Student: How does one binder hold a surface that is greasy in one place and charged right beside it? The target is a helix-turn-helix domain-containing protein from Lactococcus lactis, and the binder is an antibody Fv.

Target sequence: MEYQPNDFLTTDEIAKYYGISKPTVYNRKNDMRLISRFQPAIKFGGRRIRFKELEEFFAYFGTPECRNELNRIKALNRSKK

Starting binder: VH: QVQLVQSGAEVKKPGSSVKVSCKASGYTFTSYGMHWVRQAPGQGLEWMGWINPLFGRPQYNEKFKGRVTITADKSTSTAYMELSSLRSEDTAVYYCARGHRHLDYWGQGTTVTVSS VL: DIQMTQSPSSLSASVGDRVTITCKASQNIKNGLAWYQQKPGKAPKSLISSASRLQSGVPSRFSGSGSGTDFTLTISSLQPEDFATYFCQQNDDSSFTFGQGTKVEIK

Backbone model:
Amino acid sequence: MEYQPNDFLTTDEIAKYYGISKPTVYNRKNDMRLISRFQPAIKFGGRRIRFKELEEFFAYFGTPECRNELNRIKALNRSKK
Amino acid sequence: QVQLVQSGAEVKKPGSSVKVSCKASGYTFTSYGMHWVRQAPGQGLEWMGWINPLFGRPQYNEKFKGRVTITADKSTSTAYMELSSLRSEDTAVYYCARGHRHLDYWGQGTTVTVSS
Amino acid sequence: DIQMTQSPSSLSASVGDRVTITCKASQNIKNGLAWYQQKPGKAPKSLISSASRLQSGVPSRFSGSGSGTDFTLTISSLQPEDFATYFCQQNDDSSFTFGQGTKVEIK
Repeated sequence: MEYQPNDFLTTDEIAKYYGISKPTVYNRKNDMRLISRFQPAIKFGGRRIRFKELEEFFAYFGTPECRNELNRIKALNRSKK
Repeated sequence: QVQLVQSGAEVKKPGSSVKVSCKASGYTFTSYGMHWVRQAPGQGLEWMGWINPLFGRPQYNEKFKGRVTITADKSTSTAYMELSSLRSEDTAVYYCARGHRHLDYWGQGTTVTVSS
Repeated sequence: DIQMTQSPSSLSASVGDRVTITCKASQNIKNGLAWYQQKPGKAPKSLISSASRLQSGVPSRFSGSGSGTDFTLTISSLQPEDFATYFCQQNDDSSFTFGQGTKVEIK
């Protein structure tokens, strides 16, 4: 099934579309929440994600830059405690 | 231009294994899934499985019960399908095809002939 | 597994004819259906995704319709290059299933 940029996907739809487990979807949603340009795409208590930003995030997730950004954010959050 | 170029034809004996390669170019390899579909002579299309190269996690048609292994090498933008314990009914053309749900680009096919 | 049944298995038609091929799913697949064209000795080519979405570069004489369990591929005016085998495919489930194919031959 193809999605349009403004479609909002459930966890089940994301898992099926990308061929990944629901726990993997959950972990990627958590990563998306940490990055300010992606966080707003997560709606309805985290139950749905807008397809446009989801695709952009997965493209970014495959880069070393994404790993470095997430590592820096996570380290900063630990130091604030 | 999106291209999927497969390895050459193979002739195999029953009980052996075959490994077919599919080299992708013209797009970001990790952005699309890679599927394997076979077609026996004069028959229809049969889905074998797929892999998401970003996560390295394959999914298989249950029919092949551990005889098929699908892998992807991100560094060479190449997907592989290995079918073991070959039988004569495995004689077919094997295609790789790109997509998540819809298969928009297909390789040229690899003929595998299994004969005693 | 979701079974996909195409009708007819083969047909003969003349250039200019309107051709209709049907595909039935054994359960509701919403719009998770694609159509492919295959010419002898060639890989399949994508025509339609999501039941009705025409793929880039595919002539507008091709159209798809349907949802749920009943789907149709229509060629409004058959051209010489359209003589081929056509396959439907469901992609709503975790596993993928193809119809058995419909061969369109010159009359």

Tutor: That mixture is the problem. The target offers aromatic rings (Y17, Y18, F58, F61) and greasy I20, but also positive K16 and R28, negative E2 and exposed backbone. A binder has to fill the greasy part without leaving the polar groups unanswered. Residues are counted straight along each chain. Every structure and outcome we discuss is computed by a structure prediction model; none is measured.

Student: Take the starting design as the incumbent. One variant makes two swaps: F55I in CDR-H2 of VH and G32S in CDR-L1 of VL. What happens?

Tutor: It is predicted to bind much more weakly, so the incumbent stays. F55 of VH lies against the target's I20, T24, R28, F58 and F61, while G32 of VL only grazes M1. With both swaps, the model finds no placement it trusts. Isoleucine is greasy but lacks an aromatic ring, which may matter beside F58 and F61, though G32S is not ruled out.

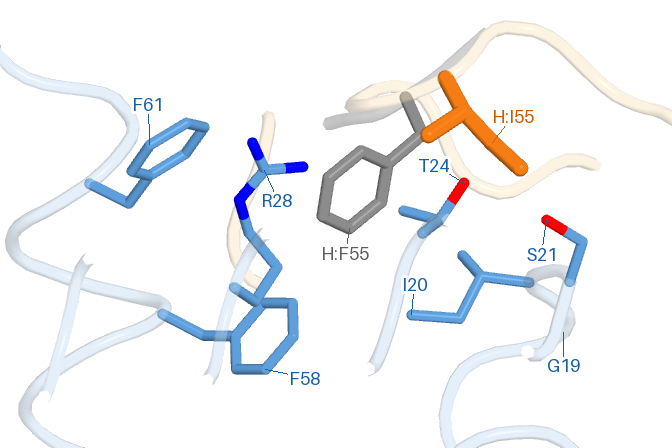
Close-up of VH F55I, with the old side chain gray, the new one orange and the target's residues, including I20, F58 and F61, in blue. These views use one predicted model apiece and draw its polar contacts as dashes; the text counts only contacts that most of the models share.

Student: Now N52T and L54I, both in CDR-H2 of VH?

Tutor: Computed binding goes down, and the incumbent is kept. N52 hydrogen-bonds to the backbone of the target's Y18; T52 only touches that residue. L54 rests on F58, whereas I54 moves to F61 and G62. F55 also loses T24 and F61, and K30 of VL ends up near K16, where two positive charges probably repel.

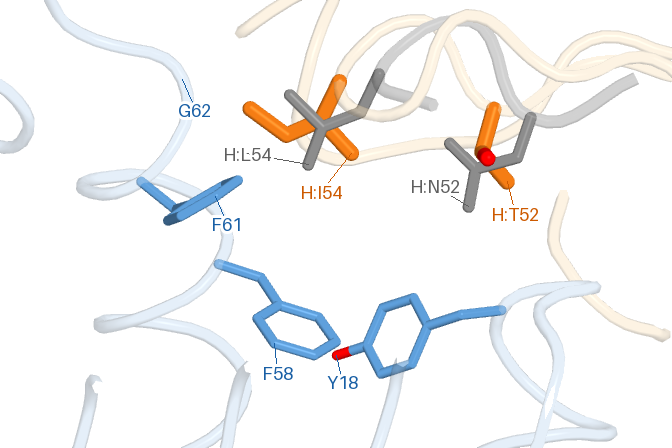
Close-up of VH L54I and N52T beside the target's Y18, F58, F61 and G62.

Student: What about F55N with R57D, again in CDR-H2 of VH?

Tutor: Binding is predicted to be impaired badly, so neither swap is kept. N55 reaches only I20 of the five target residues F55 covered. Position 57 is marginal before and after, skimming G19 and S21. Asparagine is probably too small and polar for this greasy spot.

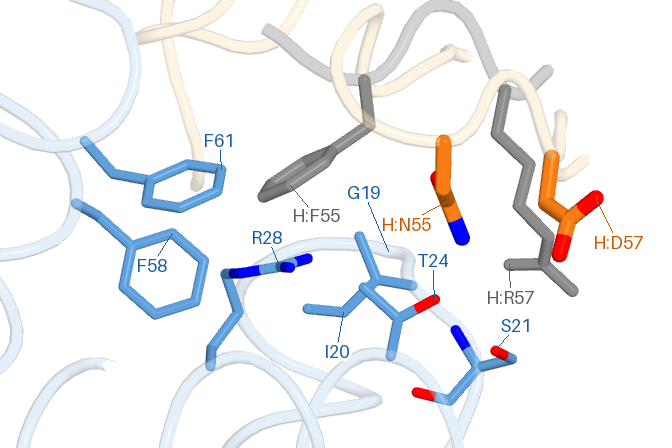
Close-up of VH F55N and R57D near the target's G19, I20, S21, T24, R28, F58 and F61.

Student: The next variant pairs H100S in CDR-H3 of VH with D92S in CDR-L3 of VL.

Tutor: That one is predicted to bind far more weakly, and the incumbent holds. H100 sits against the target's Y17 and Y18, and D92 hydrogen-bonds to K16 through its backbone. Once both are serine, no reliable placement emerges. Losing the histidine ring beside two tyrosines is a plausible cause, but the pair was never separated.

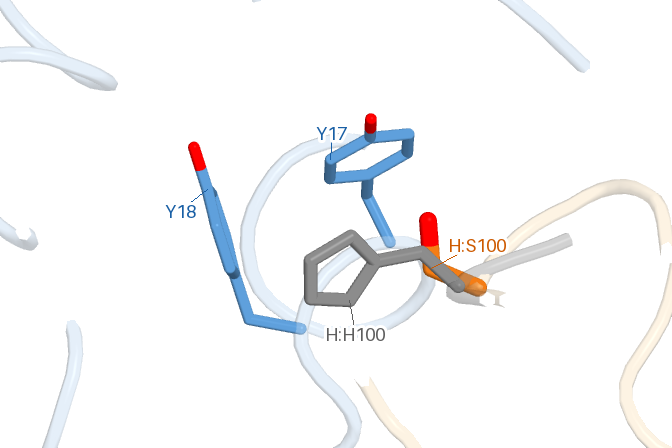
Close-up of VH H100S, laid onto the earlier design's pose, with the target's Y17 and Y18.

Student: And three swaps together: R101L and H102N in CDR-H3 of VH, plus S49K in the VL framework?

Tutor: Computed binding is essentially unchanged, so the incumbent stays. R101 covers the target's M1, K16 and Y17 and hydrogen-bonds to K16's backbone; L101 keeps only K16 and Y17. N102 gains a backbone hydrogen bond to E2, while K49 loses the one S49 made. Gains and losses may roughly cancel.

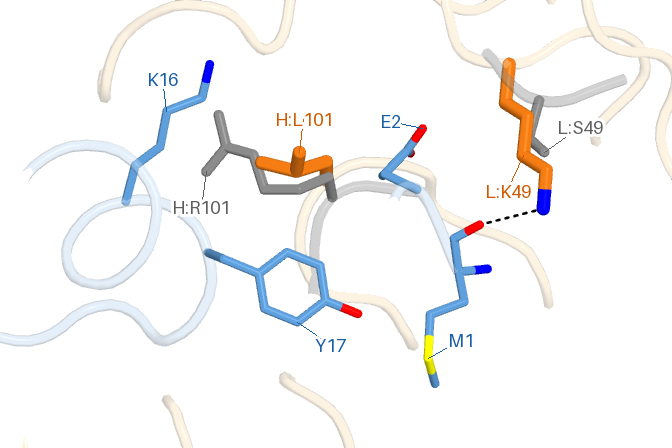
Close-up of VH R101L and VL S49K around the target's M1, E2, K16 and Y17.

Student: Suppose H100W and H102K go into CDR-H3 of VH, with S49K in VL.

Tutor: This variant is predicted to bind more weakly and is dropped. W100 still covers Y17 and Y18, but R101 of VH loses M1 and K16, and R53 of VL loses its salt bridge with E2. Neither new lysine makes more than slight contact with E2, despite its opposite charge. Tryptophan's bulk may disturb its neighbors.

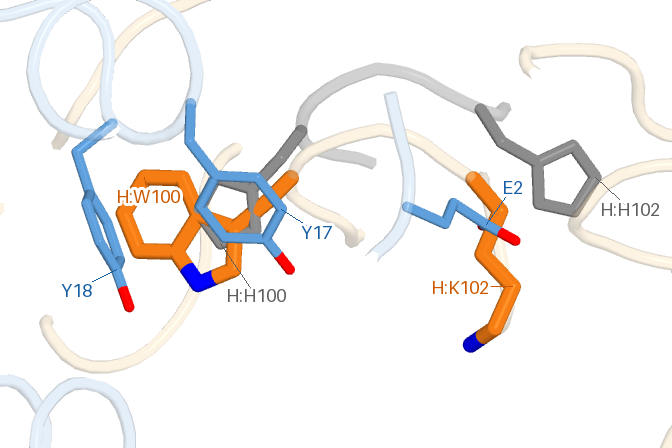
Close-up of VH H100W and H102K with the target's E2, Y17 and Y18.

Student: Two aromatic exchanges in VH, then: F55Y in CDR-H2 and H100F in CDR-H3?

Tutor: Binding is predicted to be much weaker, leaving the incumbent in place. The model gives no dependable pose, so there are no new contacts to compare. Tyrosine adds a polar hydroxyl where F55 met a largely greasy surface, which may be costly, but H100F could share the blame.

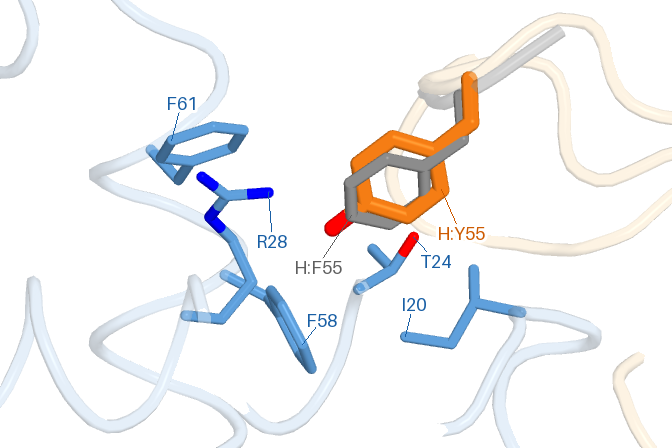
Close-up of VH F55Y, laid onto the earlier design's pose, near the target's I20, T24, R28, F58 and F61.

Student: How about L54F in CDR-H2 of VH with S49T in the VL framework?

Tutor: Computed binding drops, and the incumbent survives. L54 touches the target's F58, but F54 finds no lasting partner, and neighboring F55 loses R28 and F61. T49 no longer hydrogen-bonds to E2. The larger ring may simply not fit where leucine did.

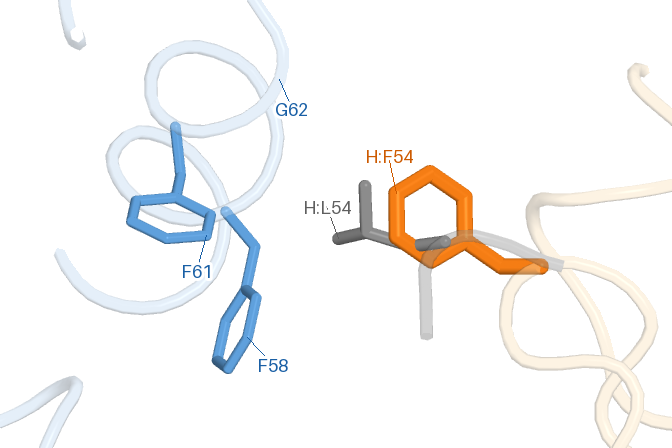
Close-up of VH L54F beside the target's F58, F61 and G62.

Student: Next come R57I in CDR-H2 of VH and D92Y in CDR-L3 of VL.

Tutor: The pair is predicted to improve binding, and both swaps are carried forward. Y92 now lies on the target's M1, replacing D92's backbone hydrogen bond to K16. I57 merely grazes G19, but nearby Q59 of VH now rests on it. Two VL contacts with E2 disappear, so the gain isn't free; tyrosine's larger surface against M1 is one likely contributor.

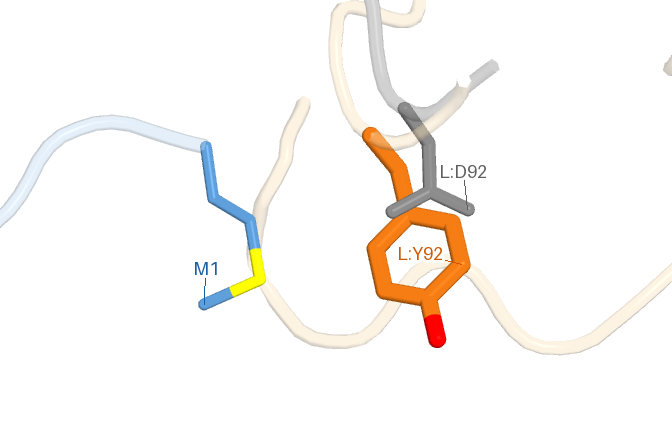
Close-up of VL D92Y with the target's M1.

Student: On that new incumbent, try W50N in CDR-H2 of VH, with G32A in CDR-L1 and S50G in CDR-L2 of VL.

Tutor: It is predicted to bind more weakly, so the incumbent is unchanged. W50 covers the target's Y18 and G19; N50 holds nothing steadily. A32 gains contact with M1 and G50 a backbone hydrogen bond to E2, yet these don't make up the difference. Losing a broad aromatic surface is the likeliest reason, though the swaps came together.

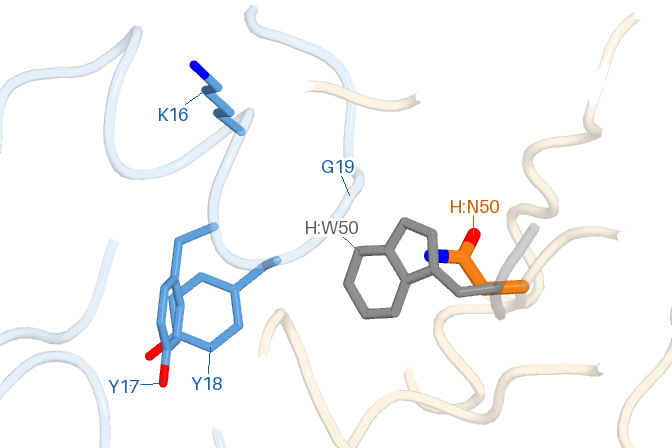
Close-up of VH W50N with the target's K16, Y17, Y18 and G19.

Student: Then F55T in CDR-H2 and R101K in CDR-H3 of VH, with S50N in CDR-L2 of VL?

Tutor: Predicted binding falls sharply, and all three are discarded. F55 had held I20, F58 and F61, and R101 had held M1, K16 and Y17; the variant yields no trustworthy pose. Threonine is much smaller than phenylalanine, which may leave the greasy patch uncovered. R101K can't be judged alone here.

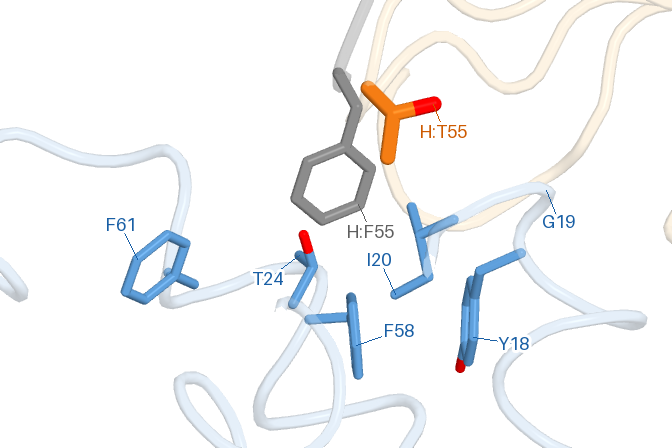
Close-up of VH F55T around the target's Y18, G19, I20, T24, F58 and F61.

Student: What if R101N in CDR-H3 of VH joins S50T in CDR-L2 and S94R in CDR-L3 of VL?

Tutor: This is predicted to bind far more weakly, and the incumbent remains. N101 does hydrogen-bond to K16 and to M1's backbone, but it gives up Y17. T50 touches M1, while R94 presses on K16, putting two positive charges together, a probable penalty.

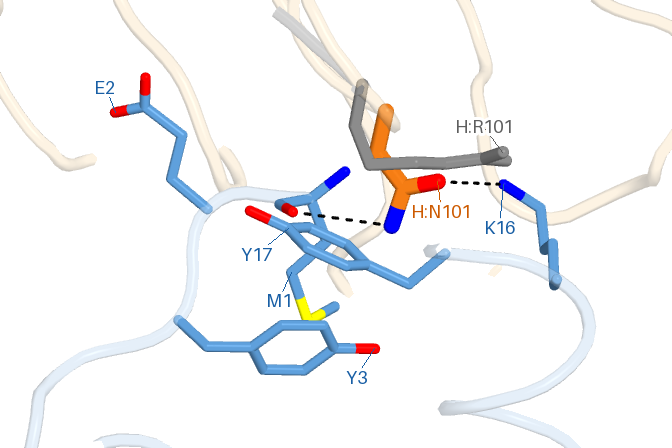
Close-up of VH R101N among the target's M1, E2, Y3, K16 and Y17.

Student: Now I57E in CDR-H2 of VH, with S52T in CDR-L2 and N91D in CDR-L3 of VL.

Tutor: Computed binding goes up, and all three swaps are carried forward. I57 hardly met the target, whereas E57 lies on I20 and hydrogen-bonds to T24 and to S21's backbone. D91 keeps N91's hydrogen bonds with M1, and position 52 touches nothing steadily. The new polar contacts at 57 probably help, without proof that they act alone.

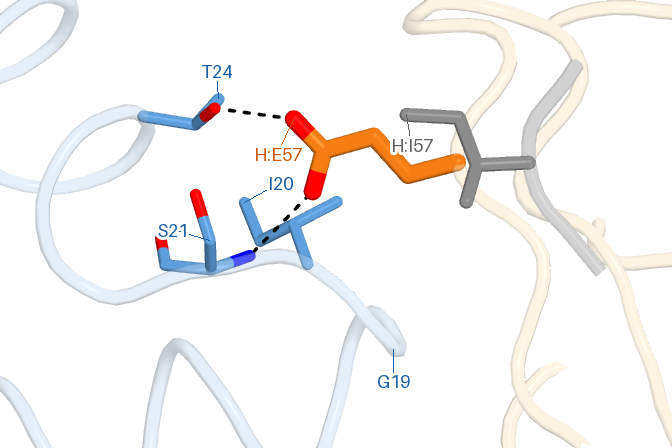
Close-up of VH I57E near the target's G19, I20, S21 and T24.

Student: With E57 in the incumbent, what do E57R in CDR-H2 and R101N in CDR-H3 of VH do together?

Tutor: The variant is predicted to bind much more weakly, so E57 and R101 stay. R57 makes no stable contact, N101 keeps only Y17, and the whole binder shifts on the target. L54 and F55 both lose F58. Arginine reverses the charge at 57, which probably doesn't suit the partners E57 had.

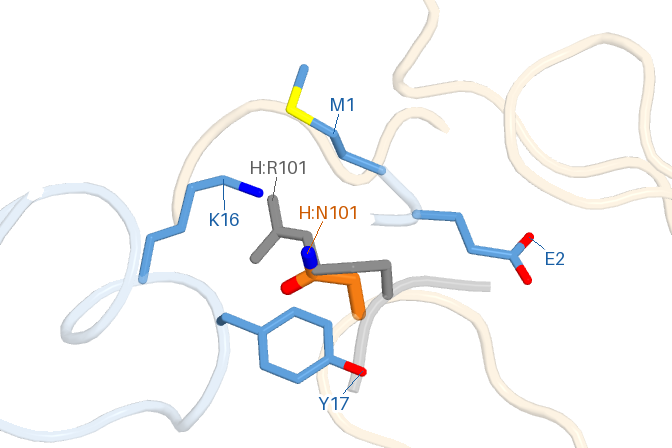
Close-up of VH R101N with the target's M1, E2, K16 and Y17.

Student: Consider G56L and P58T, on either side of E57 in CDR-H2 of VH.

Tutor: They are predicted to improve binding, and both are carried forward. Neither residue touches the target steadily, before or after. S50 of VL gains a hydrogen bond to E2's backbone, while D91 of VL loses a backbone one with M1. The contacts don't explain this gain.

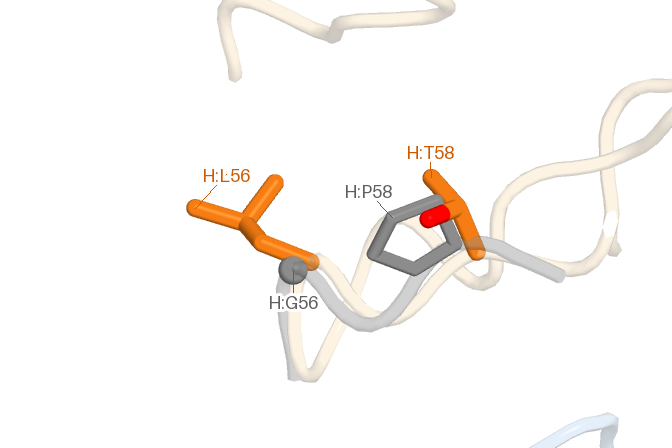
Close-up of VH G56L and P58T, with no target residue near enough to be drawn.

Student: And E57Y in CDR-H2 of VH with D91I in CDR-L3 of VL?

Tutor: Binding is predicted to be far weaker, and the incumbent stands. Y57 still touches I20 and hydrogen-bonds to S21 and T24, but I91 loses D91's hold on M1. R101 of VH also loses K16, and S50 of VL loses its hydrogen bond to E2. Isoleucine can't replace aspartate's polar contact, a likely part of the cause.

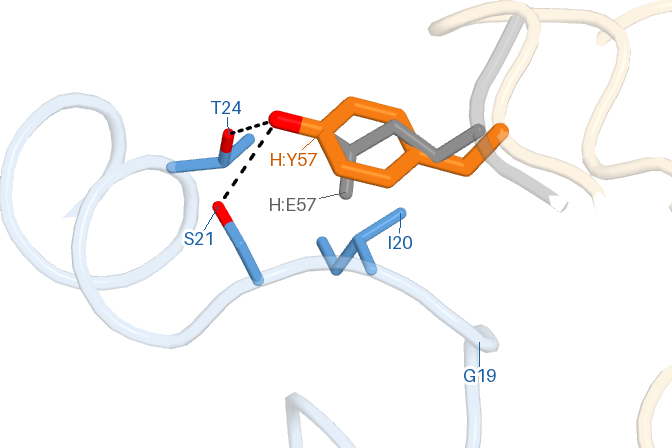
Close-up of VH E57Y with the target's G19, I20, S21 and T24.

Student: Next, E57F in CDR-H2 and H100Y in CDR-H3, both in VH.

Tutor: Predicted binding worsens greatly, so neither is kept. F57 still rests on I20 but forms neither hydrogen bond, as expected of a side chain with no polar group. Y100 covers Y17 and Y18 just as H100 did, so its contacts give no sign of harm, though they don't clear it either.

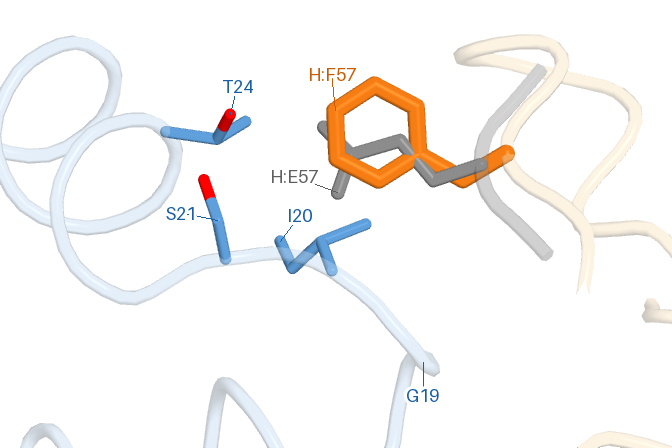
Close-up of VH E57F with the target's G19, I20, S21 and T24.

Student: Last, N52Q and E57I, again in CDR-H2 of VH.

Tutor: It is predicted to bind much more weakly, and the incumbent is retained. Q52 keeps the hydrogen bond to Y18's backbone but loses I20. I57 keeps I20 but loses the hydrogen bonds to S21 and T24, which greasy isoleucine can't make. VL gains contacts with E2 and K16, evidently not enough.

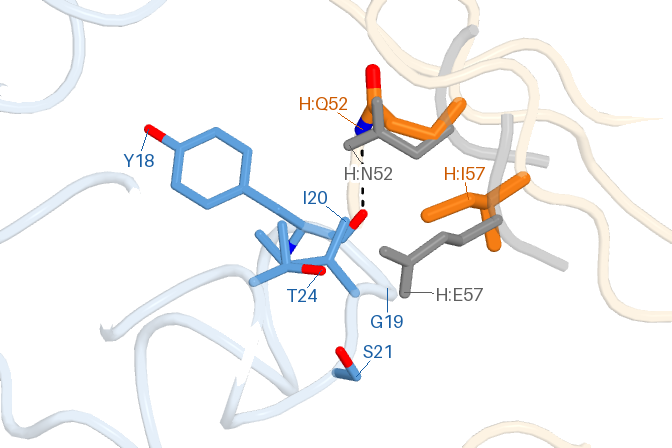
Close-up of VH E57I and N52Q around the target's Y18, G19, I20, S21 and T24.

Student: So which design finishes best?

Tutor: The one that took in G56L and P58T. Relative to the start it carries G56L, R57E and P58T in VH, and S52T, N91D and D92Y in VL. It is predicted to bind far more tightly than the starting design.

Final binder: VH: QVQLVQSGAEVKKPGSSVKVSCKASGYTFTSYGMHWVRQAPGQGLEWMGWINPLFLETQYNEKFKGRVTITADKSTSTAYMELSSLRSEDTAVYYCARGHRHLDYWGQGTTVTVSS VL: DIQMTQSPSSLSASVGDRVTITCKASQNIKNGLAWYQQKPGKAPKSLISSATRLQSGVPSRFSGSGSGTDFTLTISSLQPEDFATYFCQQDYDSSFTFGQGTKVEIK

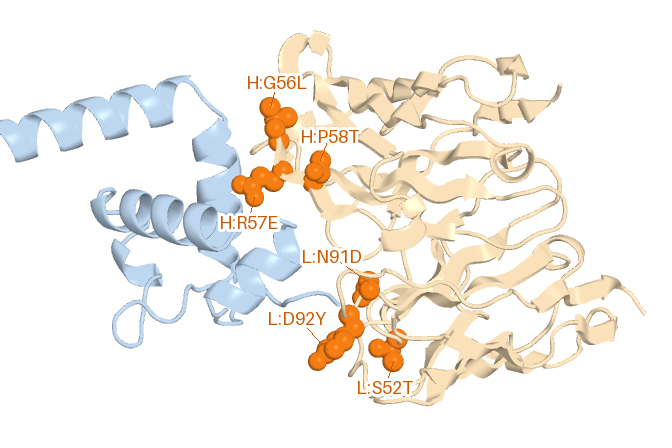
The whole final complex, with the target pale blue, the binder pale orange and the side chains that differ from the start as orange spheres.

Student: What does this target want from a binder, then?

Tutor: The predictions favor a greasy, aromatic center in CDR-H2 of VH. Keep phenylalanine at 55: isoleucine, asparagine, tyrosine and threonine all come with large losses, though always alongside other swaps. Leucine at 54, tryptophan at 50 and asparagine at 52 also look best left alone. At 57, glutamate suits the target's I20, S21 and T24 best so far; touching I20 is not enough, and even tyrosine, which keeps hydrogen bonds there, sits in a losing pair.

In CDR-H3, position 100 faces Y17 and Y18. Histidine is the safest choice; other rings can keep the contact, but none comes with a gain. At 101, favor arginine, which spans M1, K16 and Y17. Leucine is tolerated in one combination, while both variants with asparagine do much worse.

On VL, favor aspartate at 91 and tyrosine at 92 against M1, and small polar serines at 49 and 50 near E2. Avoid trimming the aromatic center, placing greasy side chains where hydrogen bonds are needed, or adding positive charge beside K16. Most of these swaps were tested in groups, so treat each lesson as a lead to test singly.